# Shaping a minibinder against a Clp R domain

A phenylalanine just after the first methionine marks one end of the binding site on our target, a Clp R domain-containing protein. Nearby helices and loops add a mix of oily and charged side chains.

Target sequence: MFERFTDDARQVVGQAGREAAQLRHGQIGTEHLLLAVVAMPHDPSAAVLVEAGLDHAAVRRAVRRLLGGADDAEALAAIGVDLDAVREAVESAFGEGALDAPAEGQESRRRGWFRADAKGGRVPFTPRAKKVLELSLRESLRLKSGRIGVGHLLLGVVREGEGLGARIIADHGLDFAALRRAVDATLS

Starting binder, 64 residues in three helices: GSGVEFSEEDLRNMEEFARFLAENFSEEKIREIVEELYSLMGYQPESEEEKKRLLARALEIKRQ

The two are predicted to dock like this:
């Protein structure tokens, strides 16, 4: 029987593209798949991470730190600038009605739609992110789930093991074997 | 990745997945899985070539 991605898993993959776009990243990596998983905190598998302290905000901070945002934040803090406070002030001042911006929300007004996707597609997935999708199929087959859900995508990130998604989980202090057992339990 | 060029890592991953597909699924299922996977990822410049190569390789292995 063919295994199909659930609607929620499809939403995770689509959200990973939006996460990369919001961070202005030119590729969809395993870290963006992880962000998208924890953006669904009500999913039982995602809840394993969120309850361990890896909610969306925590993962996003880790992504920004690992990809070069931490040095800028520290430098600006030294001169009394808080990047979150600046962003909040900008969004408060320009939260609606920004001239000539597409009307899709505050992030859309700052950049407009991501024109790199004008050809009807998203930015490319990294090789490791593609591997995560393939491994999610393997995990569904291993568990005999009959479908590929959000938990199988998360297991794919853990099983891939080398990308920034797995690194963020490991840096948070989570043991992969214990995490795998907890996520497996949500999928039985 | 850039253009239609595939890295050595990409080619290795493609071969491993093609072999996995051939070992576990019928030809009809392989086609369905590959189509769903690339549809889910959406259009990317190299997607059509990558999909064609993966499918061709998996079916080649299956028919051995």
């Amino acid at each position: 029987m063919f295994e199909r991605f659930t609607d929620d898993a499809r939403q995770v993959v689509g959200q990973a593209g939006r996460e990369a776009a919001q961070l202005r990243h030119g590729q969809i990596g395993t870290e963006h798949l992880l962000l998208a998983v924890v953006a669904m905190p009500h999913d039982p598998s995602a809840a394993v991470l969120v309850e361990a302290g890896l909610d969306h905000a925590a993962v996003r901070r880790a992504v920004r730190r690992l990809l070069g945002g931490a040095d800028d934040a520290e430098a600006l803090a030294a001169i009394g600038v808080d990047l979150d406070a600046v962003r909040e002030a900008v969004e408060s001042a320009f939260g609606e009605g920004a001239l000539d911006a597409p009307a899709e929300g505050q992030e859309s007004r700052r950049r407009g739609w991501f024109r790199a996707d004008a050809k009807g597609g998203r930015v490319p997935f990294t090789p490791r992110a593609k591997k995560v999708l393939e491994l999610s199929l393997r995990e569904s087959l291993r568990l005999k789930s009959g479908r590929i859900g959000v938990g199988h995508l998360l297991l794919g990130v853990v099983r891939e093991g080398e990308g920034l998604g797995a690194r963020i989980i490991a840096d948070h202090g989570l043991d992969f074997a214990a995490l795998r057992r907890a996520v497996d339990a949500t999928l039985s | 990745g850039s253009g239609v060029e595939f890295s050595e890592e990409d080619l290795r991953n493609m071969e491993e997945f093609a072999r996995f597909l051939a070992e576990n699924f019928s030809e009809e299922k392989i086609r369905e899985i590959v189509e769903e996977l690339y549809s889910l990822m959406g259009y990317q410049p190299e997607s059509e070539e990558e999909k064609k190569r993966l499918l061709a390789r998996a079916l080649e292995i299956k028919r051995q």

Every structure and verdict here comes from computation, and no affinity has been measured. Each design changes the binder and is compared with the template, the best design so far.

## Design 1

The binder's Leu40, in helix 2, rests against the target's Phe5, Arg10 and Val13. Do you think L40E pushes affinity up or down?

Prediction: Far down. No reliable complex emerges, probably because this largely oily patch cannot repay the cost of burying a carboxylate.

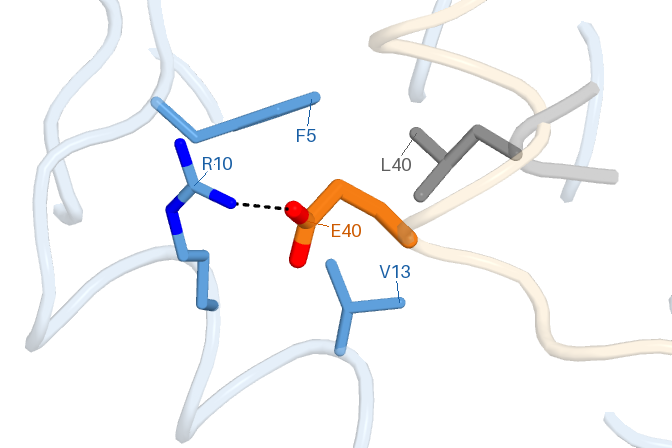
L40E beside the target's Phe5, Arg10 and Val13, with the old side chain gray, the new one orange and target residues blue. Here and below, any dashes link polar atoms that lie close in one sampled model; the discussion ignores those that don't recur across predictions.

## Design 2

The binder's Glu16 forms a salt bridge with the target's Lys131. Its Glu36 bridges to Arg10, touches Phe2 and Phe5, and hydrogen-bonds to the Phe5 backbone. Should we worry that E16Q with E36M might wreck binding?

Prediction: Yes, binding worsens sharply. The binder cannot be placed with confidence. Lost charge pairing may contribute, but we cannot blame either change alone.

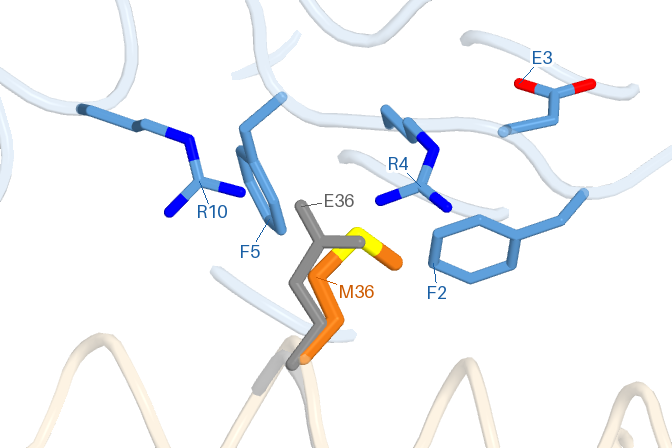
E36M overlaid on the template's pose, near the target's Phe2, Phe5 and Arg10.

## Design 3

The binder's Ile33, in helix 2, leans on the target's Phe2. Would you keep I33V or drop it?

Prediction: Keep it; binding improves. Valine touches the same ring, so the contacts do not explain the gain. This becomes the template.

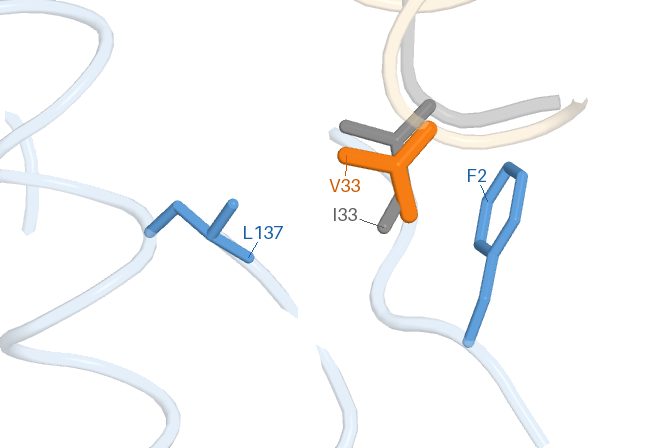
I33V with the target's Phe2 and Leu137.

## Design 4

The binder's Phe20, in helix 1, lies against the target's Leu137, Arg138 and Leu141, while its Phe6 and Ser47 have no lasting partners. Which way do F6E, F20Y and S47Y together move affinity?

Prediction: Up. Tyr47 hydrogen-bonds to the target's Phe125 backbone and meets Lys130, Tyr20 retains Arg138 and Leu141, and Glu6 grazes Pro127. The binder's Gln44 also gains a hydrogen bond to the Arg122 backbone. The added bonds may help, though the credit cannot be divided. All three changes enter the template.

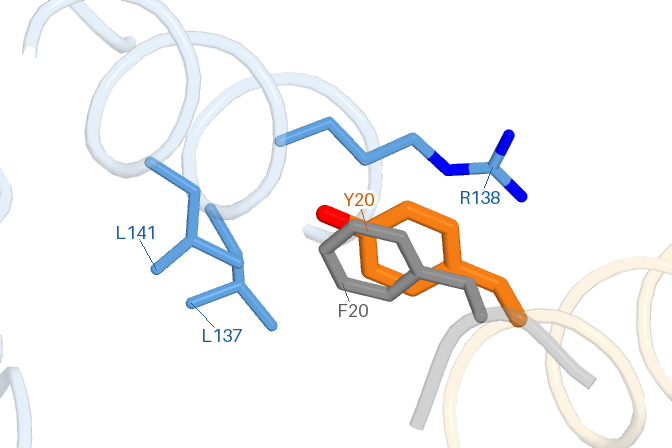
F20Y with the target's Leu137, Arg138 and Leu141.

## Design 5

The binder's Met41, in helix 2, nestles among the target's Phe125, Lys130 and Leu133. Is M41A cause for concern?

Prediction: Yes, binding weakens greatly. Alanine only brushes Arg122 and Phe125, the binder shifts, and its Gln44 loses hold. A methyl group is probably too short to fill the space.

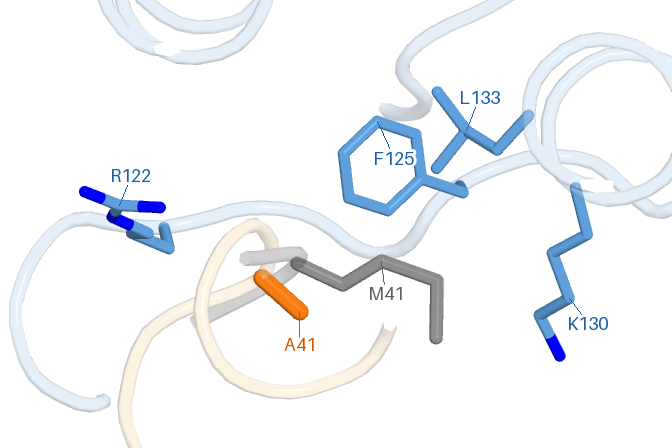
M41A with the target's Arg122, Phe125, Lys130 and Leu133.

## Design 6

In helix 1, the binder's Asp10 grazes the target's Pro127, and its Phe17 covers Glu134 and Leu137. Would you keep D10E with F17Q?

Prediction: Either way; binding hardly shifts. Glu10 settles against Pro127, while Gln17 keeps Glu134 and trades Leu137 for a hydrogen bond to Arg138. Gains may offset losses, and the template stands.

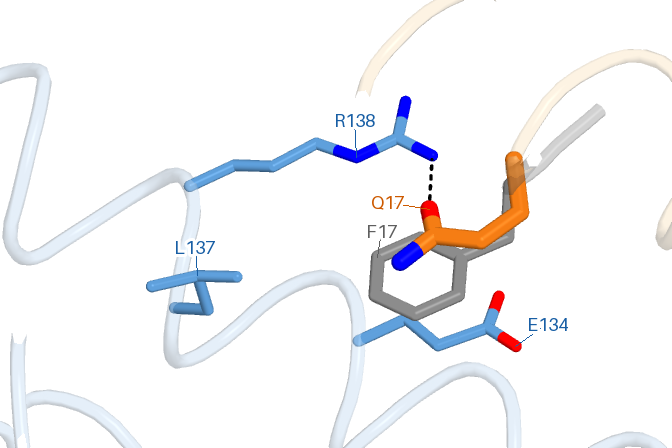
F17Q with the target's Glu134, Leu137 and Arg138.

## Design 7

The binder's Glu46, in helix 3, makes only glancing contact with the target's Pro124. Does E46K raise affinity or lower it?

Prediction: It lowers it greatly. The binder adopts another pose, with Lys46 just reaching the target's Glu134. Positive charge may be unwelcome near the target's Lys130, although the slight original contact explains little.

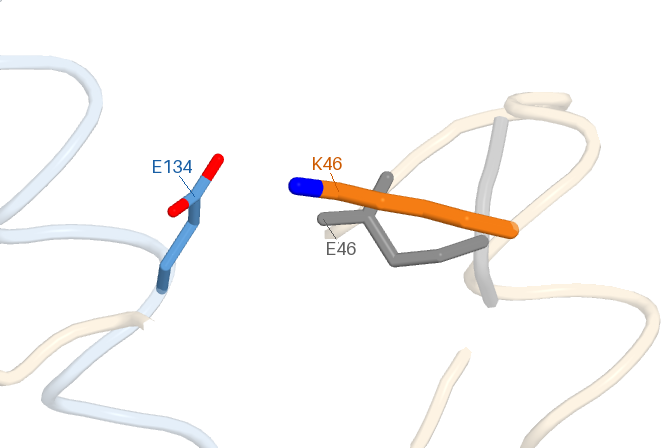
E46K near the target's Glu134, with the old binder overlaid on the new pose.

## Design 8

The binder's loop residue Phe25 touches the target's Phe2, Leu137 and Leu141. Its Glu36 now pairs with Arg4 and Arg10 and still bonds to the Phe5 backbone. Might F25M with E36I ruin binding?

Prediction: Yes, binding falls steeply. The binder shifts, Met25 merely skims the leucines, and Ile36 meets Phe2 and Phe5 without any polar bonds. Either loss could matter.

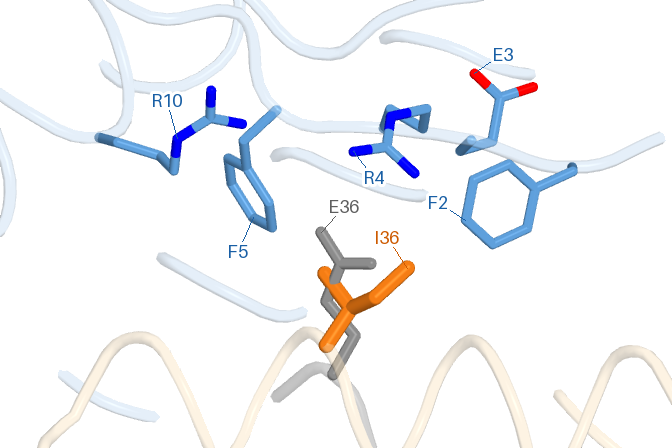
E36I with the target's Phe2, Arg4, Phe5 and Arg10.

## Design 9

The binder's Lys29, in helix 2, lightly touches the target's Phe2. Is K29L one to keep or drop?

Prediction: Either way; binding stays about level. Leucine sits more firmly against the ring, but extra oily contact here apparently buys little. The template retains lysine.

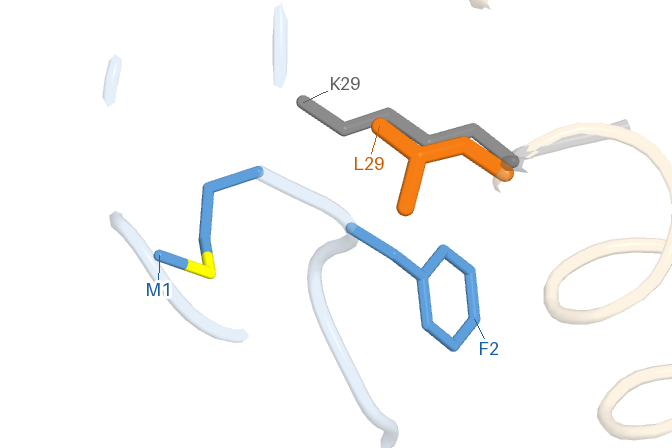
K29L with the target's Met1 and Phe2.

## Design 10

The binder's Val33 rests on the target's Phe2. What is your view of V33L: affinity up or down?

Prediction: Neither, it seems. Leucine reaches the target's Glu3 and Leu137 instead, while the binder's Tyr20 and Phe25 lose Leu141. The exchange may cancel out, and valine stays.

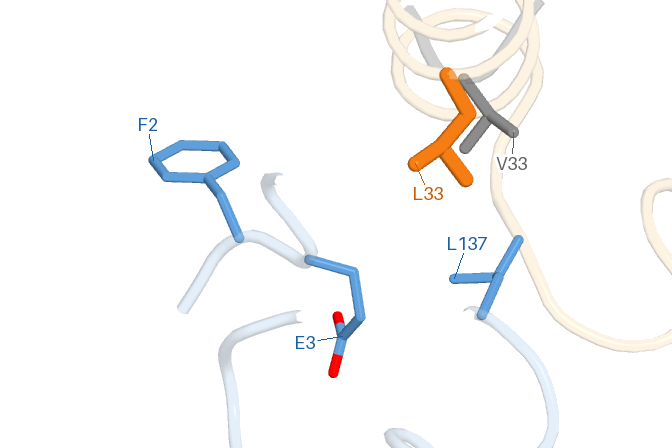
V33L with the target's Phe2, Glu3 and Leu137.

## Design 11

The binder's Glu6 skims the target's Pro127, and its Glu36 engages Arg4, Phe5 and Arg10. Should E6Y with E36Y worry us?

Prediction: Yes, binding deteriorates badly. No dependable arrangement is found. A bulky ring might crowd position 36, but the two changes cannot be separated.

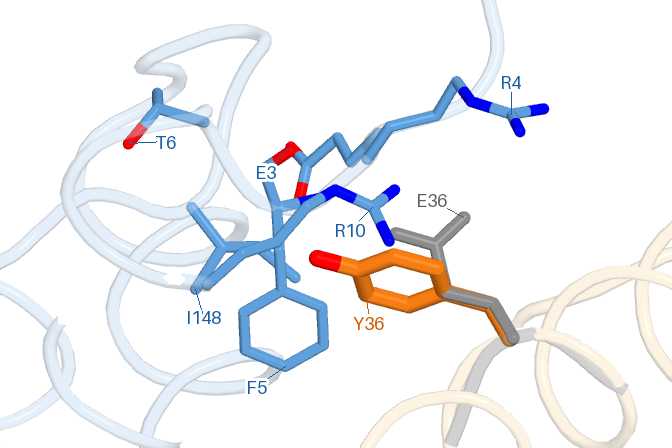
E36Y overlaid on the template's pose, near the target's Arg4, Phe5, Arg10 and Ile148.

## Design 12

The binder's Glu32 brushes the target's Phe2, and its loop residue Tyr43 has no regular partner. Would you keep E32Q with Y43I?

Prediction: Either way; binding is much the same. Gln32 lies against Phe2 and Ile43 remains unengaged, suggesting some tolerance at both positions. Neither change is carried forward.

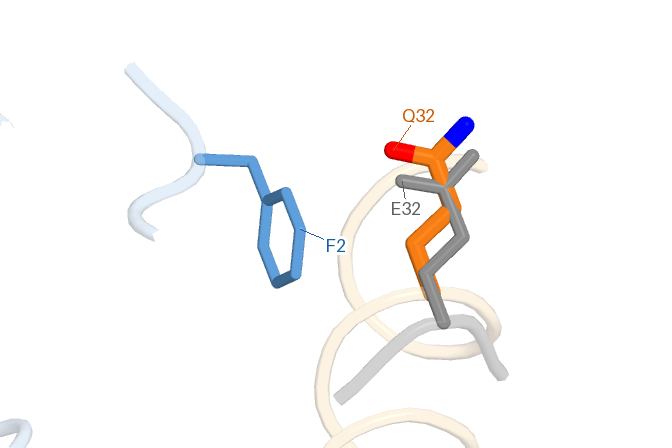
E32Q with the target's Phe2.

## Design 13

The binder's Asn13 grazes the target's Pro127 and Lys131. Its loop residue Gln44 touches Pro124 and bonds to the Arg122 backbone. Do N13G and Q44H send affinity up or down?

Prediction: Neither, apparently. Gly13 loses contact, and His44 keeps Pro124 without the hydrogen bond, which therefore looks dispensable. The template is unchanged.

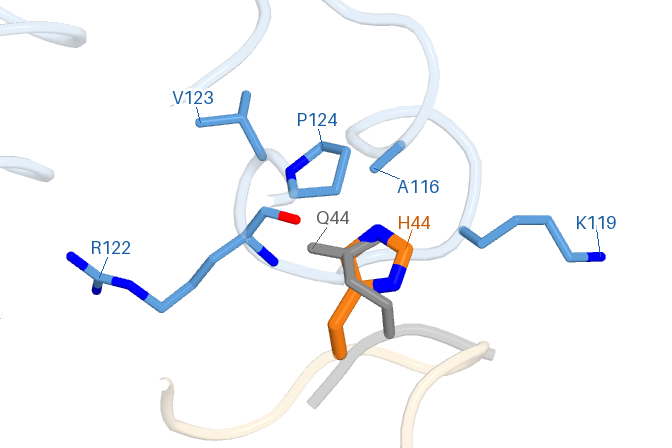
Q44H with the target's Arg122, Val123 and Pro124.

## Design 14

The binder's Asn13 and Glu46 touch the target only lightly, while its Phe17 covers the target's Glu134 and Leu137. Could N13S, F17M and E46R together spoil binding?

Prediction: Yes, binding drops heavily. Ser13 skims Lys131 and Glu134, Met17 loses Leu137, and Arg46 meets Pro124 close to the target's Lys130. Repulsion between those positive charges would fit design 7, though it is not isolated here.

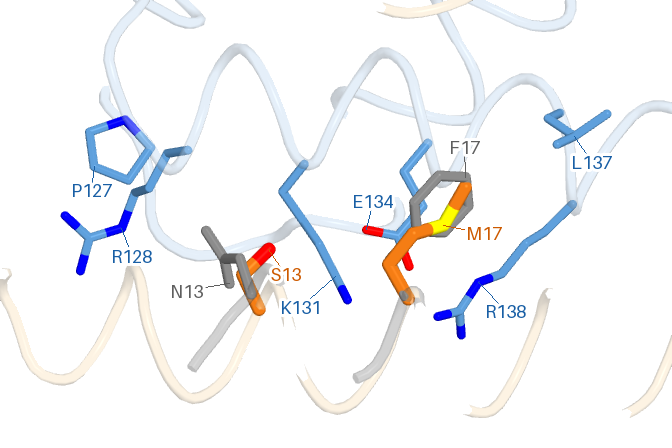
F17M and N13S with the target's Lys131, Glu134, Leu137 and Arg138.

## Design 15

The binder's Glu36 holds the target's Arg4, Phe5 and Arg10, and its Gln44 holds Arg122 and Pro124. Would you keep or drop E36M with Q44Y?

Prediction: Keep it; binding improves. Met36 lies against Phe2 and Phe5, and Tyr44 spreads along Arg122, Val123 and Pro124. Broader packing may outweigh the lost polar bonds. E36M also appeared in design 2, so its effect may depend on its companions. Both changes join the template.

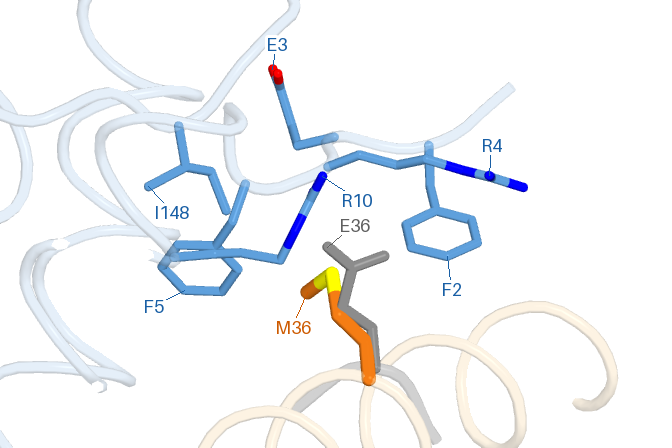
E36M with the target's Phe2, Arg4, Phe5 and Arg10.

## Design 16

The binder's Met41 sits among the target's Phe125, Lys130 and Leu133, while its Pro45, in helix 3, makes no consistent contact. Where do M41L and P45Q take affinity?

Prediction: Far down. The complex cannot be modelled reliably. Leucine may lack methionine's reach, as alanine seemed to, or losing proline may unsettle the start of the helix.

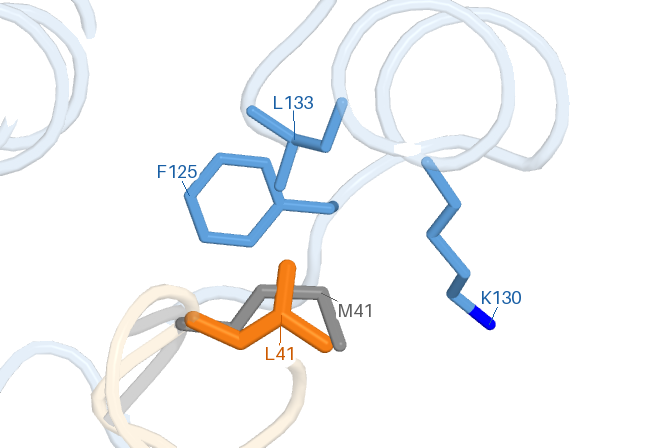
M41L overlaid on the template's pose, with the target's Phe125, Lys130 and Leu133.

## Design 17

The binder's Glu9 touches the target's Pro127 and pairs with Arg128. Its Glu32 meets Phe2, and its Leu37 meets Phe5 and Leu133. Should we fear for binding with E9L, E32V and L37V?

Prediction: Yes, binding is far weaker. No trustworthy placement remains. The lost salt bridge, reduced bulk at position 37 and valine's poor fit in helices are all possible causes.

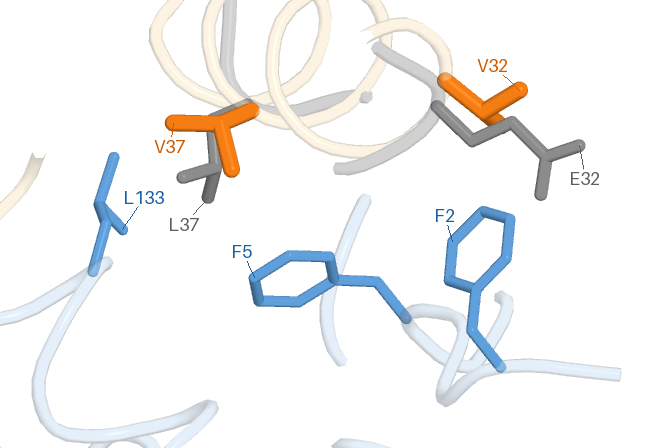
L37V and E32V overlaid on the template's pose, with the target's Phe2, Phe5 and Leu133.

## What the target wants

Design 15 is the best overall, with a confidently modelled interface and far better predicted binding than the start. It carries F6E, F20Y, I33V, E36M, Q44Y and S47Y.

Final sequence: GSGVEESEEDLRNMEEFARYLAENFSEEKIREVVEMLYSLMGYYPEYEEEKKRLLARALEIKRQ

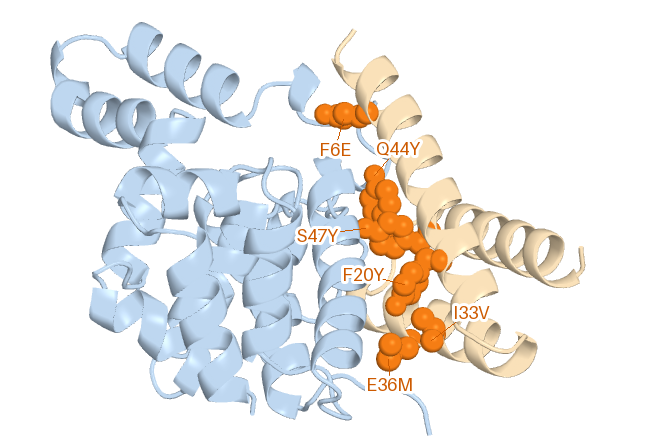
The final complex, with the target pale blue, the binder pale orange and side chains that differ from the start as orange spheres.

The predictions favor an oily face on the binder's helix 2. Val33 and Met36 meet the target's Phe2, while Leu37, Leu40 and Met41 cover the patch around Phe5, Phe125 and Leu133. Leucine at 40 and methionine at 41 have the most direct support.

Around that core, they favor binder tyrosines at 20, 44 and 47, facing the target's Arg138 and its loop from Arg122 to Phe125, though each arrived with other changes. The binder's acidic Glu9, Asp10, Glu16 and Glu50 complement the target's Arg128, Lys130 and Arg138. Binder positions 29 and 32 appear more forgiving.

The predictions argue against a carboxylate at binder position 40, a small side chain at 41 and positive charge at 46. Isoleucine and tyrosine at 36 also call for caution, though neither was tried alone.